Q: The target is a stress-response A/B barrel domain-containing protein from Actinomycetes.

Target sequence: MIHHTMIVSFEQPLLDTELDHYLADIERVMLDSGLAQSVVTRRHLPIPGEEAIPALIATAIVRVAVTDIDTLAKAFAAPGMHEVIDRWQARHPYKVAWANHEPLA

Starting nanobody sequence: QWQLVESGGGLVQAGGSLRLSCTASGFTDGIVRRGWYRQTAGNEREWVAFIYRDGSIRYADSVKGRFTISRDNAKNTVYLQMNSLKPEDTAVYYCATIADLDGTLYMYWGQGTPVTVSS

A: All the structures and binding changes here are predictions, not measurements.

Q: The first variant swaps I to F at position 98 and T to I at position 104, both in the binder's CDR3 loop. I98 rests against target L31, and T104 against target V40. What's the verdict?

A: Unfavourable, with much weaker predicted binding. No reliable bound arrangement emerges. The larger side chains may crowd the interface, but neither can be blamed alone. The starting design stays the parent.

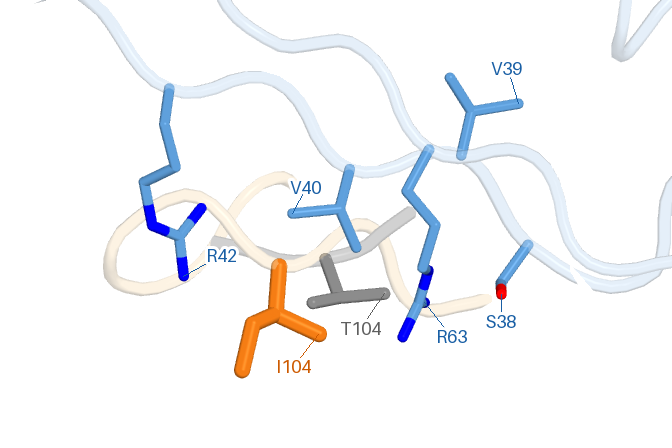
T to I at position 104 near target V40 and R42, with the old side chain gray, the new one orange and target residues blue. The close-ups each come from a single predicted structure, whose polar contacts are dashed; the text counts only contacts that most of the models share.

Q: Binder Y52 only grazes target R28 and D32, while M107 lies against target L31 and shares a backbone hydrogen bond with Q37. Suppose Y to N at position 52 and M to Y at position 107 are present. Is this a poorer binder?

A: Yes, a far poorer one in the prediction, so both swaps are dropped. Its placement on the target is uncertain, leaving no contacts to explain the loss.

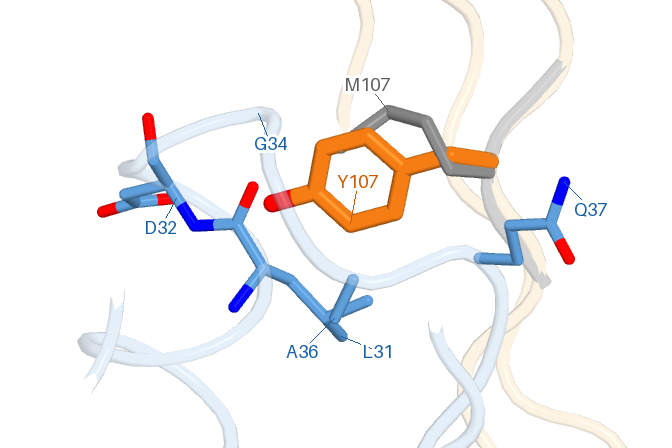
M to Y at position 107, overlaid on the parent's pose near target L31 and Q37.

Q: Next come D to G at position 29, which has no stable target contact, and T to V at position 104, against target V40. Gain, loss, or wash?

A: A predicted gain, and this variant becomes the parent. G29 makes no lasting contact either, and V104 still meets V40. Valine replaces a hydroxyl with a methyl, which might suit that nonpolar neighbour, but the benefit could come from either swap.

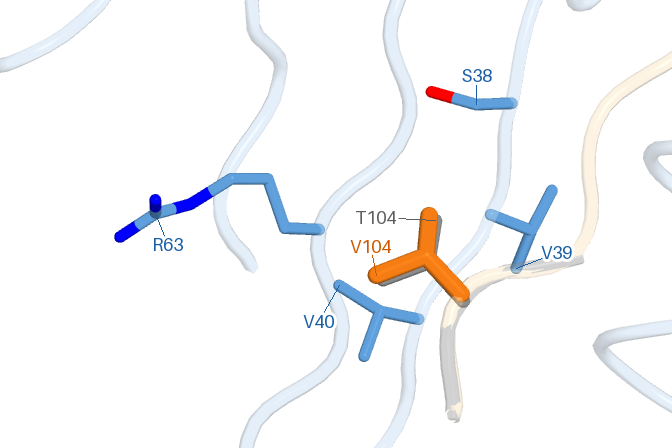
T to V at position 104, near target S38, V39 and V40.

Q: Binder L105 touches target E27 and L31 and pairs its backbone with V39, while Y106 leans on target S38. Are L to T at position 105 and Y to S at position 106 likely to strengthen binding?

A: No, they probably weaken it greatly, and the parent stays. There is no dependable model of this complex. Shrinking two adjacent side chains may remove too much of the surface that holds CDR3 against the target's strand.

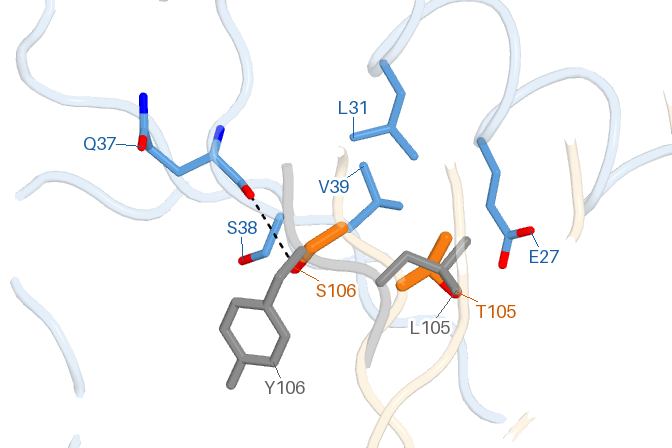
L to T at position 105 and Y to S at position 106, with target E27, L31, S38 and V39.

Q: Take Y to W at position 52, which skims target R28 and D32, with Y to Q at position 106, against target S38. Is that likely to hurt the interaction?

A: Yes, it likely hurts badly, and neither swap is kept. The binder cannot be placed with confidence. Extra bulk at 52 or the missing aromatic ring at 106 could be responsible.

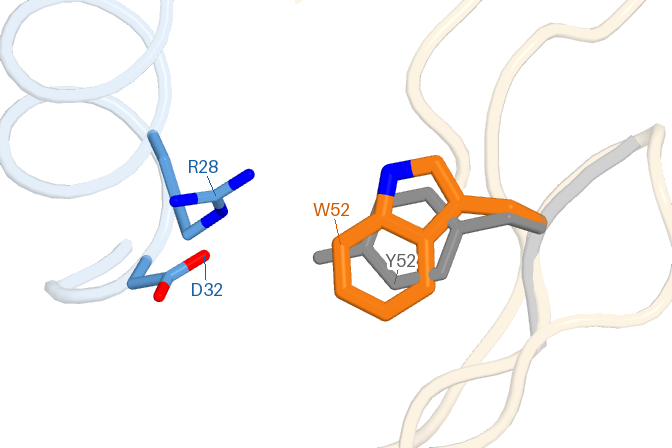
Y to W at position 52, overlaid on the parent's pose near target R28 and D32.

Q: Consider M to Y at position 107 alone, where methionine touches target L31 and bonds to the Q37 backbone. Rate it as positive, negative, or null for affinity.

A: Strongly negative, most likely, so M107 stays. This swap is enough by itself to leave the binding arrangement unresolved. A rigid ring may not fit where flexible methionine does.

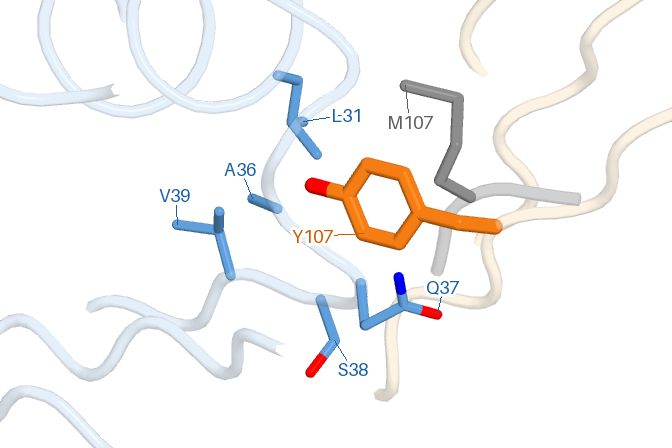
M to Y at position 107, overlaid on the parent's pose beside target L31, A36 and Q37.

Q: Binder R34, in CDR1, has no consistent contact with the target. What's the verdict on R to M at position 34?

A: Favourable: predicted binding improves, and M34 joins the parent. It makes no steady contact itself, but binder Y52 now settles against target R28 and hydrogen-bonds to D32. The effect looks indirect, perhaps through better packing within the nanobody.

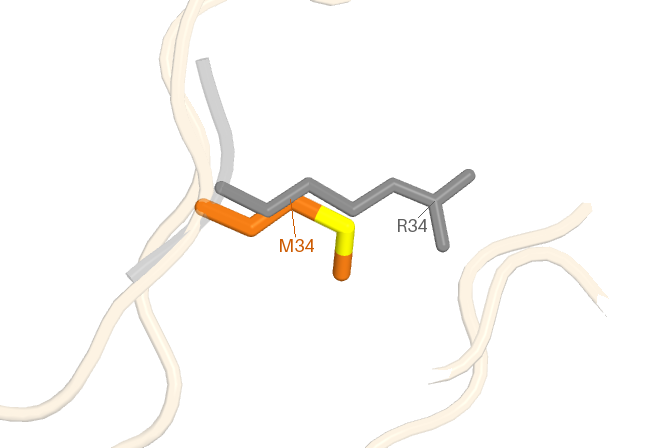
R to M at position 34, with no target residue near enough to be drawn.

Q: Suppose L to Y at position 105 is present, replacing the leucine that touches target E27 and L31 and pairs with the V39 backbone. Does the binder get poorer?

A: Yes, it is predicted to be much poorer, so L105 stays. Tyrosine keeps the same neighbours and the backbone bond, so the contacts don't explain the drop. Leucine's shape may simply fit better beside the target's helix.

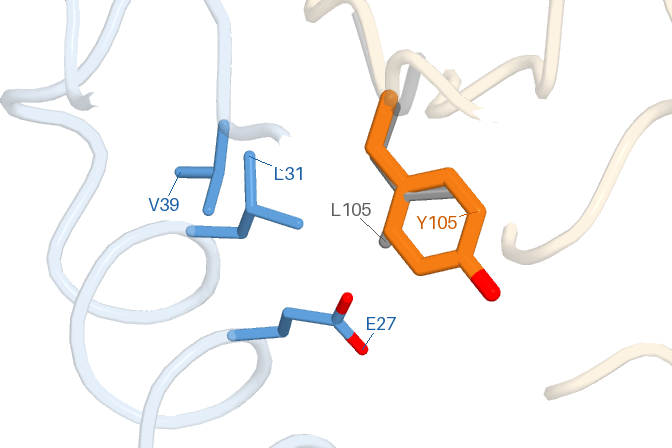
L to Y at position 105, with target E27, L31 and V39.

Q: Quick check on V to T at position 104, which restores the starting residue against target V40: gain, loss, or wash?

A: A predicted wash, and the parent keeps valine. Threonine has a similar shape and also touches V40. This hints that G29 mattered more in the earlier paired gain, though the binder has since acquired M34.

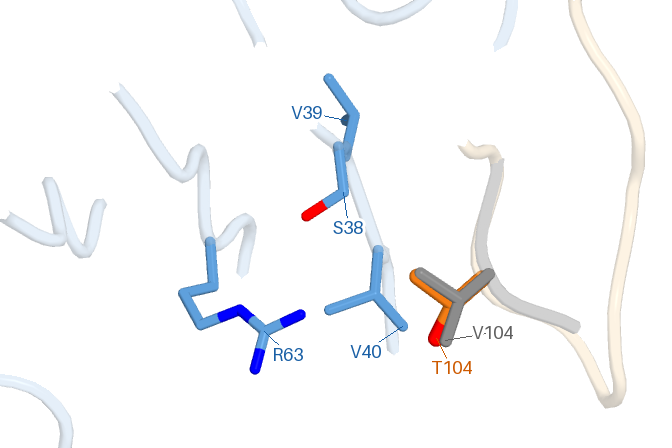
V to T at position 104, near target S38, V39 and V40.

Q: Binder G103 makes only glancing contact with target V40 and R42. Is G to I at position 103 likely to strengthen binding?

A: No, it probably weakens it sharply, and glycine stays. No trustworthy bound structure results. The loop may need a backbone shape that is easy for glycine and hard for branched isoleucine.

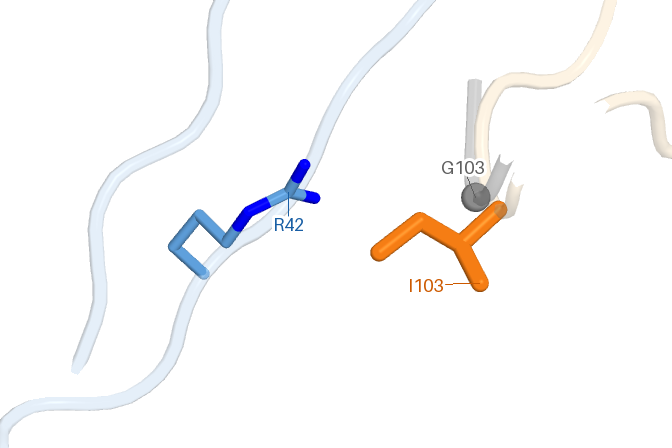
G to I at position 103, near target R42.

Q: In the current parent, M107 lies against target L31 and Q37 and bonds to the Q37 backbone. Is M to R at position 107 likely to hurt?

A: Yes, the expected loss is large, and the parent is unchanged. Arginine keeps the backbone bond, touches target G34 and hydrogen-bonds to the backbones of L31, G34 and A36. Those additions apparently cannot repay the lost packing on L31 and Q37, or the likely cost of partly burying a charge.

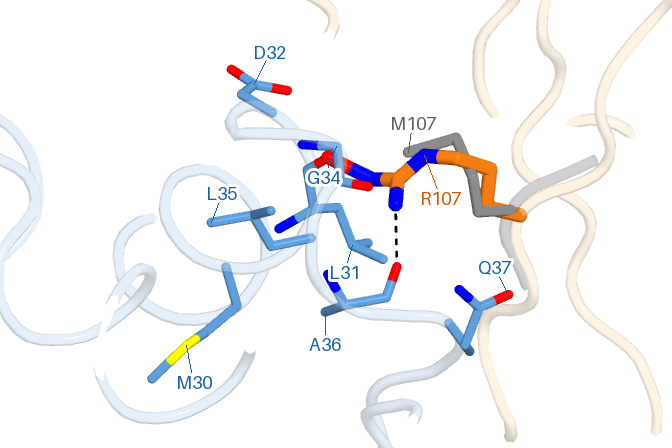
M to R at position 107, among target L31, G34, A36 and Q37.

Q: Binder L101 sits in CDR3 without a stable target contact. Rate L to I at position 101 as positive, negative, or null for affinity.

A: Positive, most likely, and I101 is carried forward. It has no steady target contact either, and binder Y52 loses its packing on target R28 and its hydrogen bond to D32. The contacts don't account for the gain, though a change in the loop's preferred shape might.

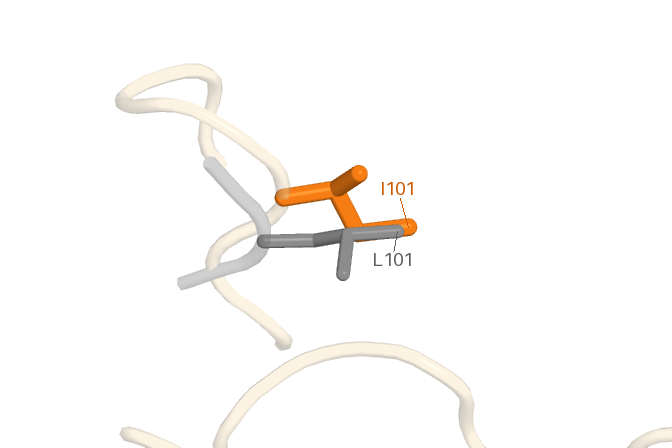
L to I at position 101, with no target residue close enough to show.

Q: Binder R33, in CDR1, forms a salt bridge with target D32. What's the verdict on R to N at position 33?

A: Unfavourable, with far weaker computed binding, so R33 stays. Asparagine has no lasting hold on the target. It probably lacks both the reach and the positive charge to engage this aspartate on the target's helix.

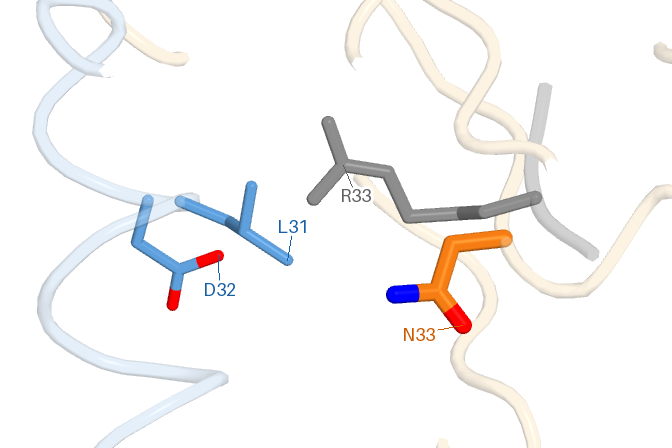
R to N at position 33, near target L31 and D32.

Q: Suppose V to T at position 104, against target V40, comes with M to N at position 107, against target L31 and Q37. Is that a poorer binder?

A: Yes, a poorer one as modelled, and it is set aside. T104 still touches V40. N107 keeps the backbone bond to Q37 but trades methionine's packing for a hydrogen bond to the L31 backbone, while binder Y52 regains its bond to target D32. Since the swap at 104 is about neutral alone, lost nonpolar contact at 107 is the likelier cause.

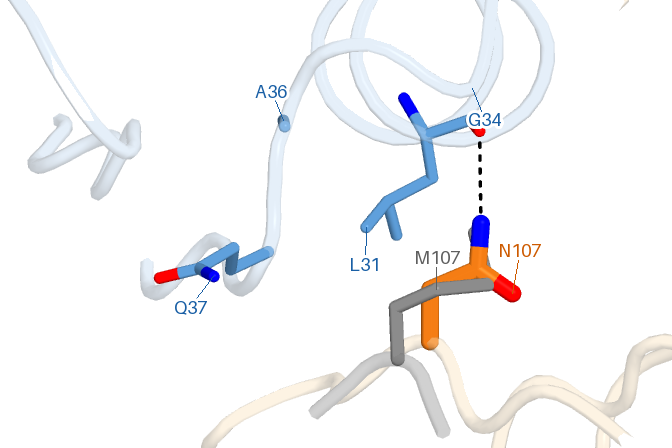
M to N at position 107, with target L31, G34, A36 and Q37.

Q: Now V to L at position 104, where valine rests on target V40: gain, loss, or wash?

A: A large predicted loss, so valine remains. The variant has no well-defined position on the target. This site may prefer compact side chains that branch next to the backbone, as valine and threonine do.

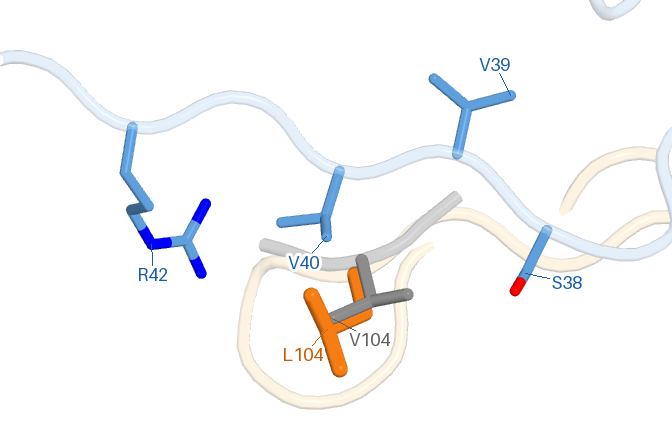
V to L at position 104, overlaid on the parent's pose near target V40 and R42.

Q: Binder I98 and M107 both touch target L31, and M107 also meets Q37. Are I to T at position 98 and M to N at position 107 likely to strengthen binding?

A: No, they probably weaken it severely, and both are dropped. T98 still touches L31, and N107 bonds to the backbones of target A36 and Q37. Binder W47 gains contact with target D32, while binder Y37 loses its bond to the D32 backbone. Making both partners of L31 polar plausibly erodes a hydrophobic patch, though the share due to T98 is uncertain.

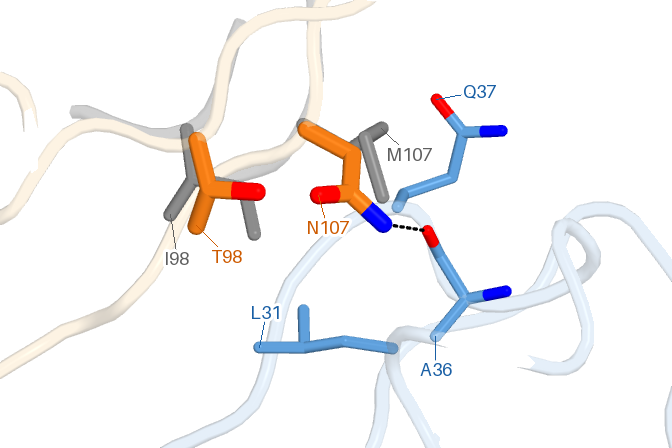
I to T at position 98 and M to N at position 107, near target L31, A36 and Q37.

Q: Binder R58, in CDR2, forms a salt bridge with target D32 but sits near the like charge of target R28. Is R to G at position 58 likely to hurt the interaction?

A: Yes, it likely hurts a great deal, so R58 stays. Glycine makes no stable target contact. The salt bridge seems to be worth more than any relief from repulsion.

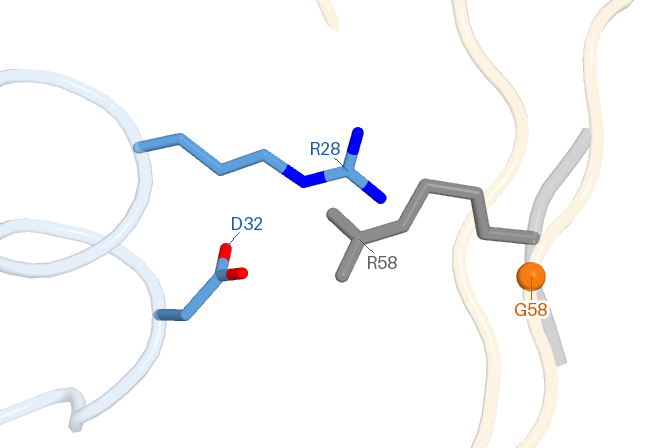
R to G at position 58, with target R28 and D32.

Q: The backbone of binder G103 now hydrogen-bonds to target R42. Rate G to E at position 103 as positive, negative, or null for affinity.

A: Negative, most likely, and the parent keeps glycine. Glutamate retains that bond and adds a salt bridge with R42, and binder Y52 bonds to target D32. However, binder D102 loses its backbone bond to R42. As with isoleucine, a side chain here may disturb the loop, outweighing the new charge pair.

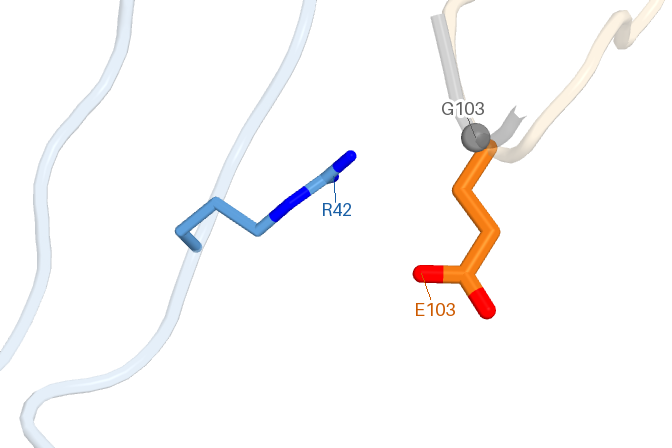
G to E at position 103, beside target R42.

Q: What's the verdict on R to N at position 58, again replacing the arginine that pairs with target D32 close to R28?

A: Unfavourable, with weaker predicted binding, and the parent stands. Asparagine makes no steady target contact. The drop is smaller than with glycine, but both variants suggest that the salt bridge matters.

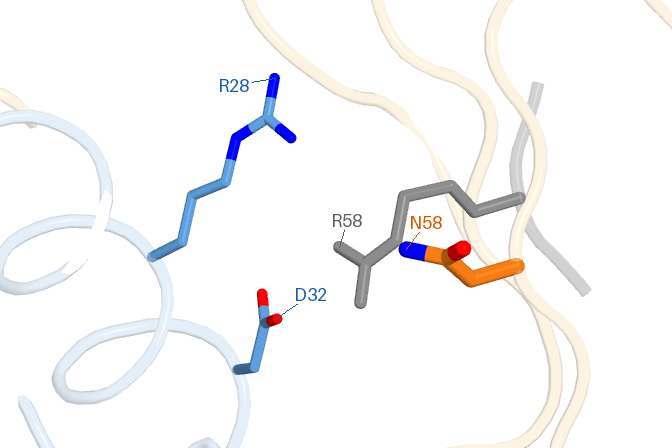
R to N at position 58, with target R28 and D32.

Q: Which design ranks highest overall?

A: The one with D to G at position 29, R to M at position 34, L to I at position 101 and T to V at position 104. It is predicted to bind far better than the start, with a confidently modelled interface.

Its sequence: QWQLVESGGGLVQAGGSLRLSCTASGFTGGIVRMGWYRQTAGNEREWVAFIYRDGSIRYADSVKGRFTISRDNAKNTVYLQMNSLKPEDTAVYYCATIADIDGVLYMYWGQGTPVTVSS

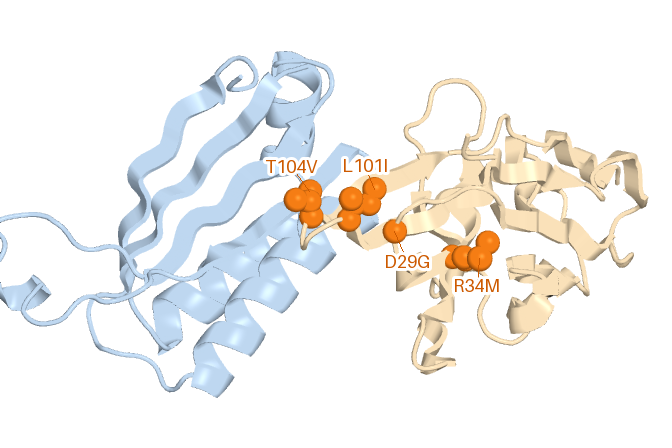
The whole final complex, with the target pale blue, the binder pale orange and side chains that differ from the start as orange spheres.

Q: What does this target want from a binder?

A: The predictions favour arginines at binder positions 33 and 58 to pair with target D32, and nonpolar I98, L105 and M107 around target L31. CDR3 also runs along the target's strand, with L105 and M107 bonding backbone to backbone with V39 and Q37, and the backbones of D102 and G103 engaging R42. That stretch does best with glycine at 103 and compact valine or threonine at 104.

Binder Y106, against target S38, looks worth keeping, though it and I98 change only in paired swaps. The framework adds contacts that no variant probes: binder Y37, F50 and W109 around target L31, D32 and G34, and binder E44 with target K74. Away from direct contact, the predictions favour M34, I101 and possibly G29 in the binder.

They argue against removing either arginine, adding a side chain at 103, enlarging 104, placing tyrosine at 105 or 107, or trading methionine's packing at 107 for extra hydrogen bonds.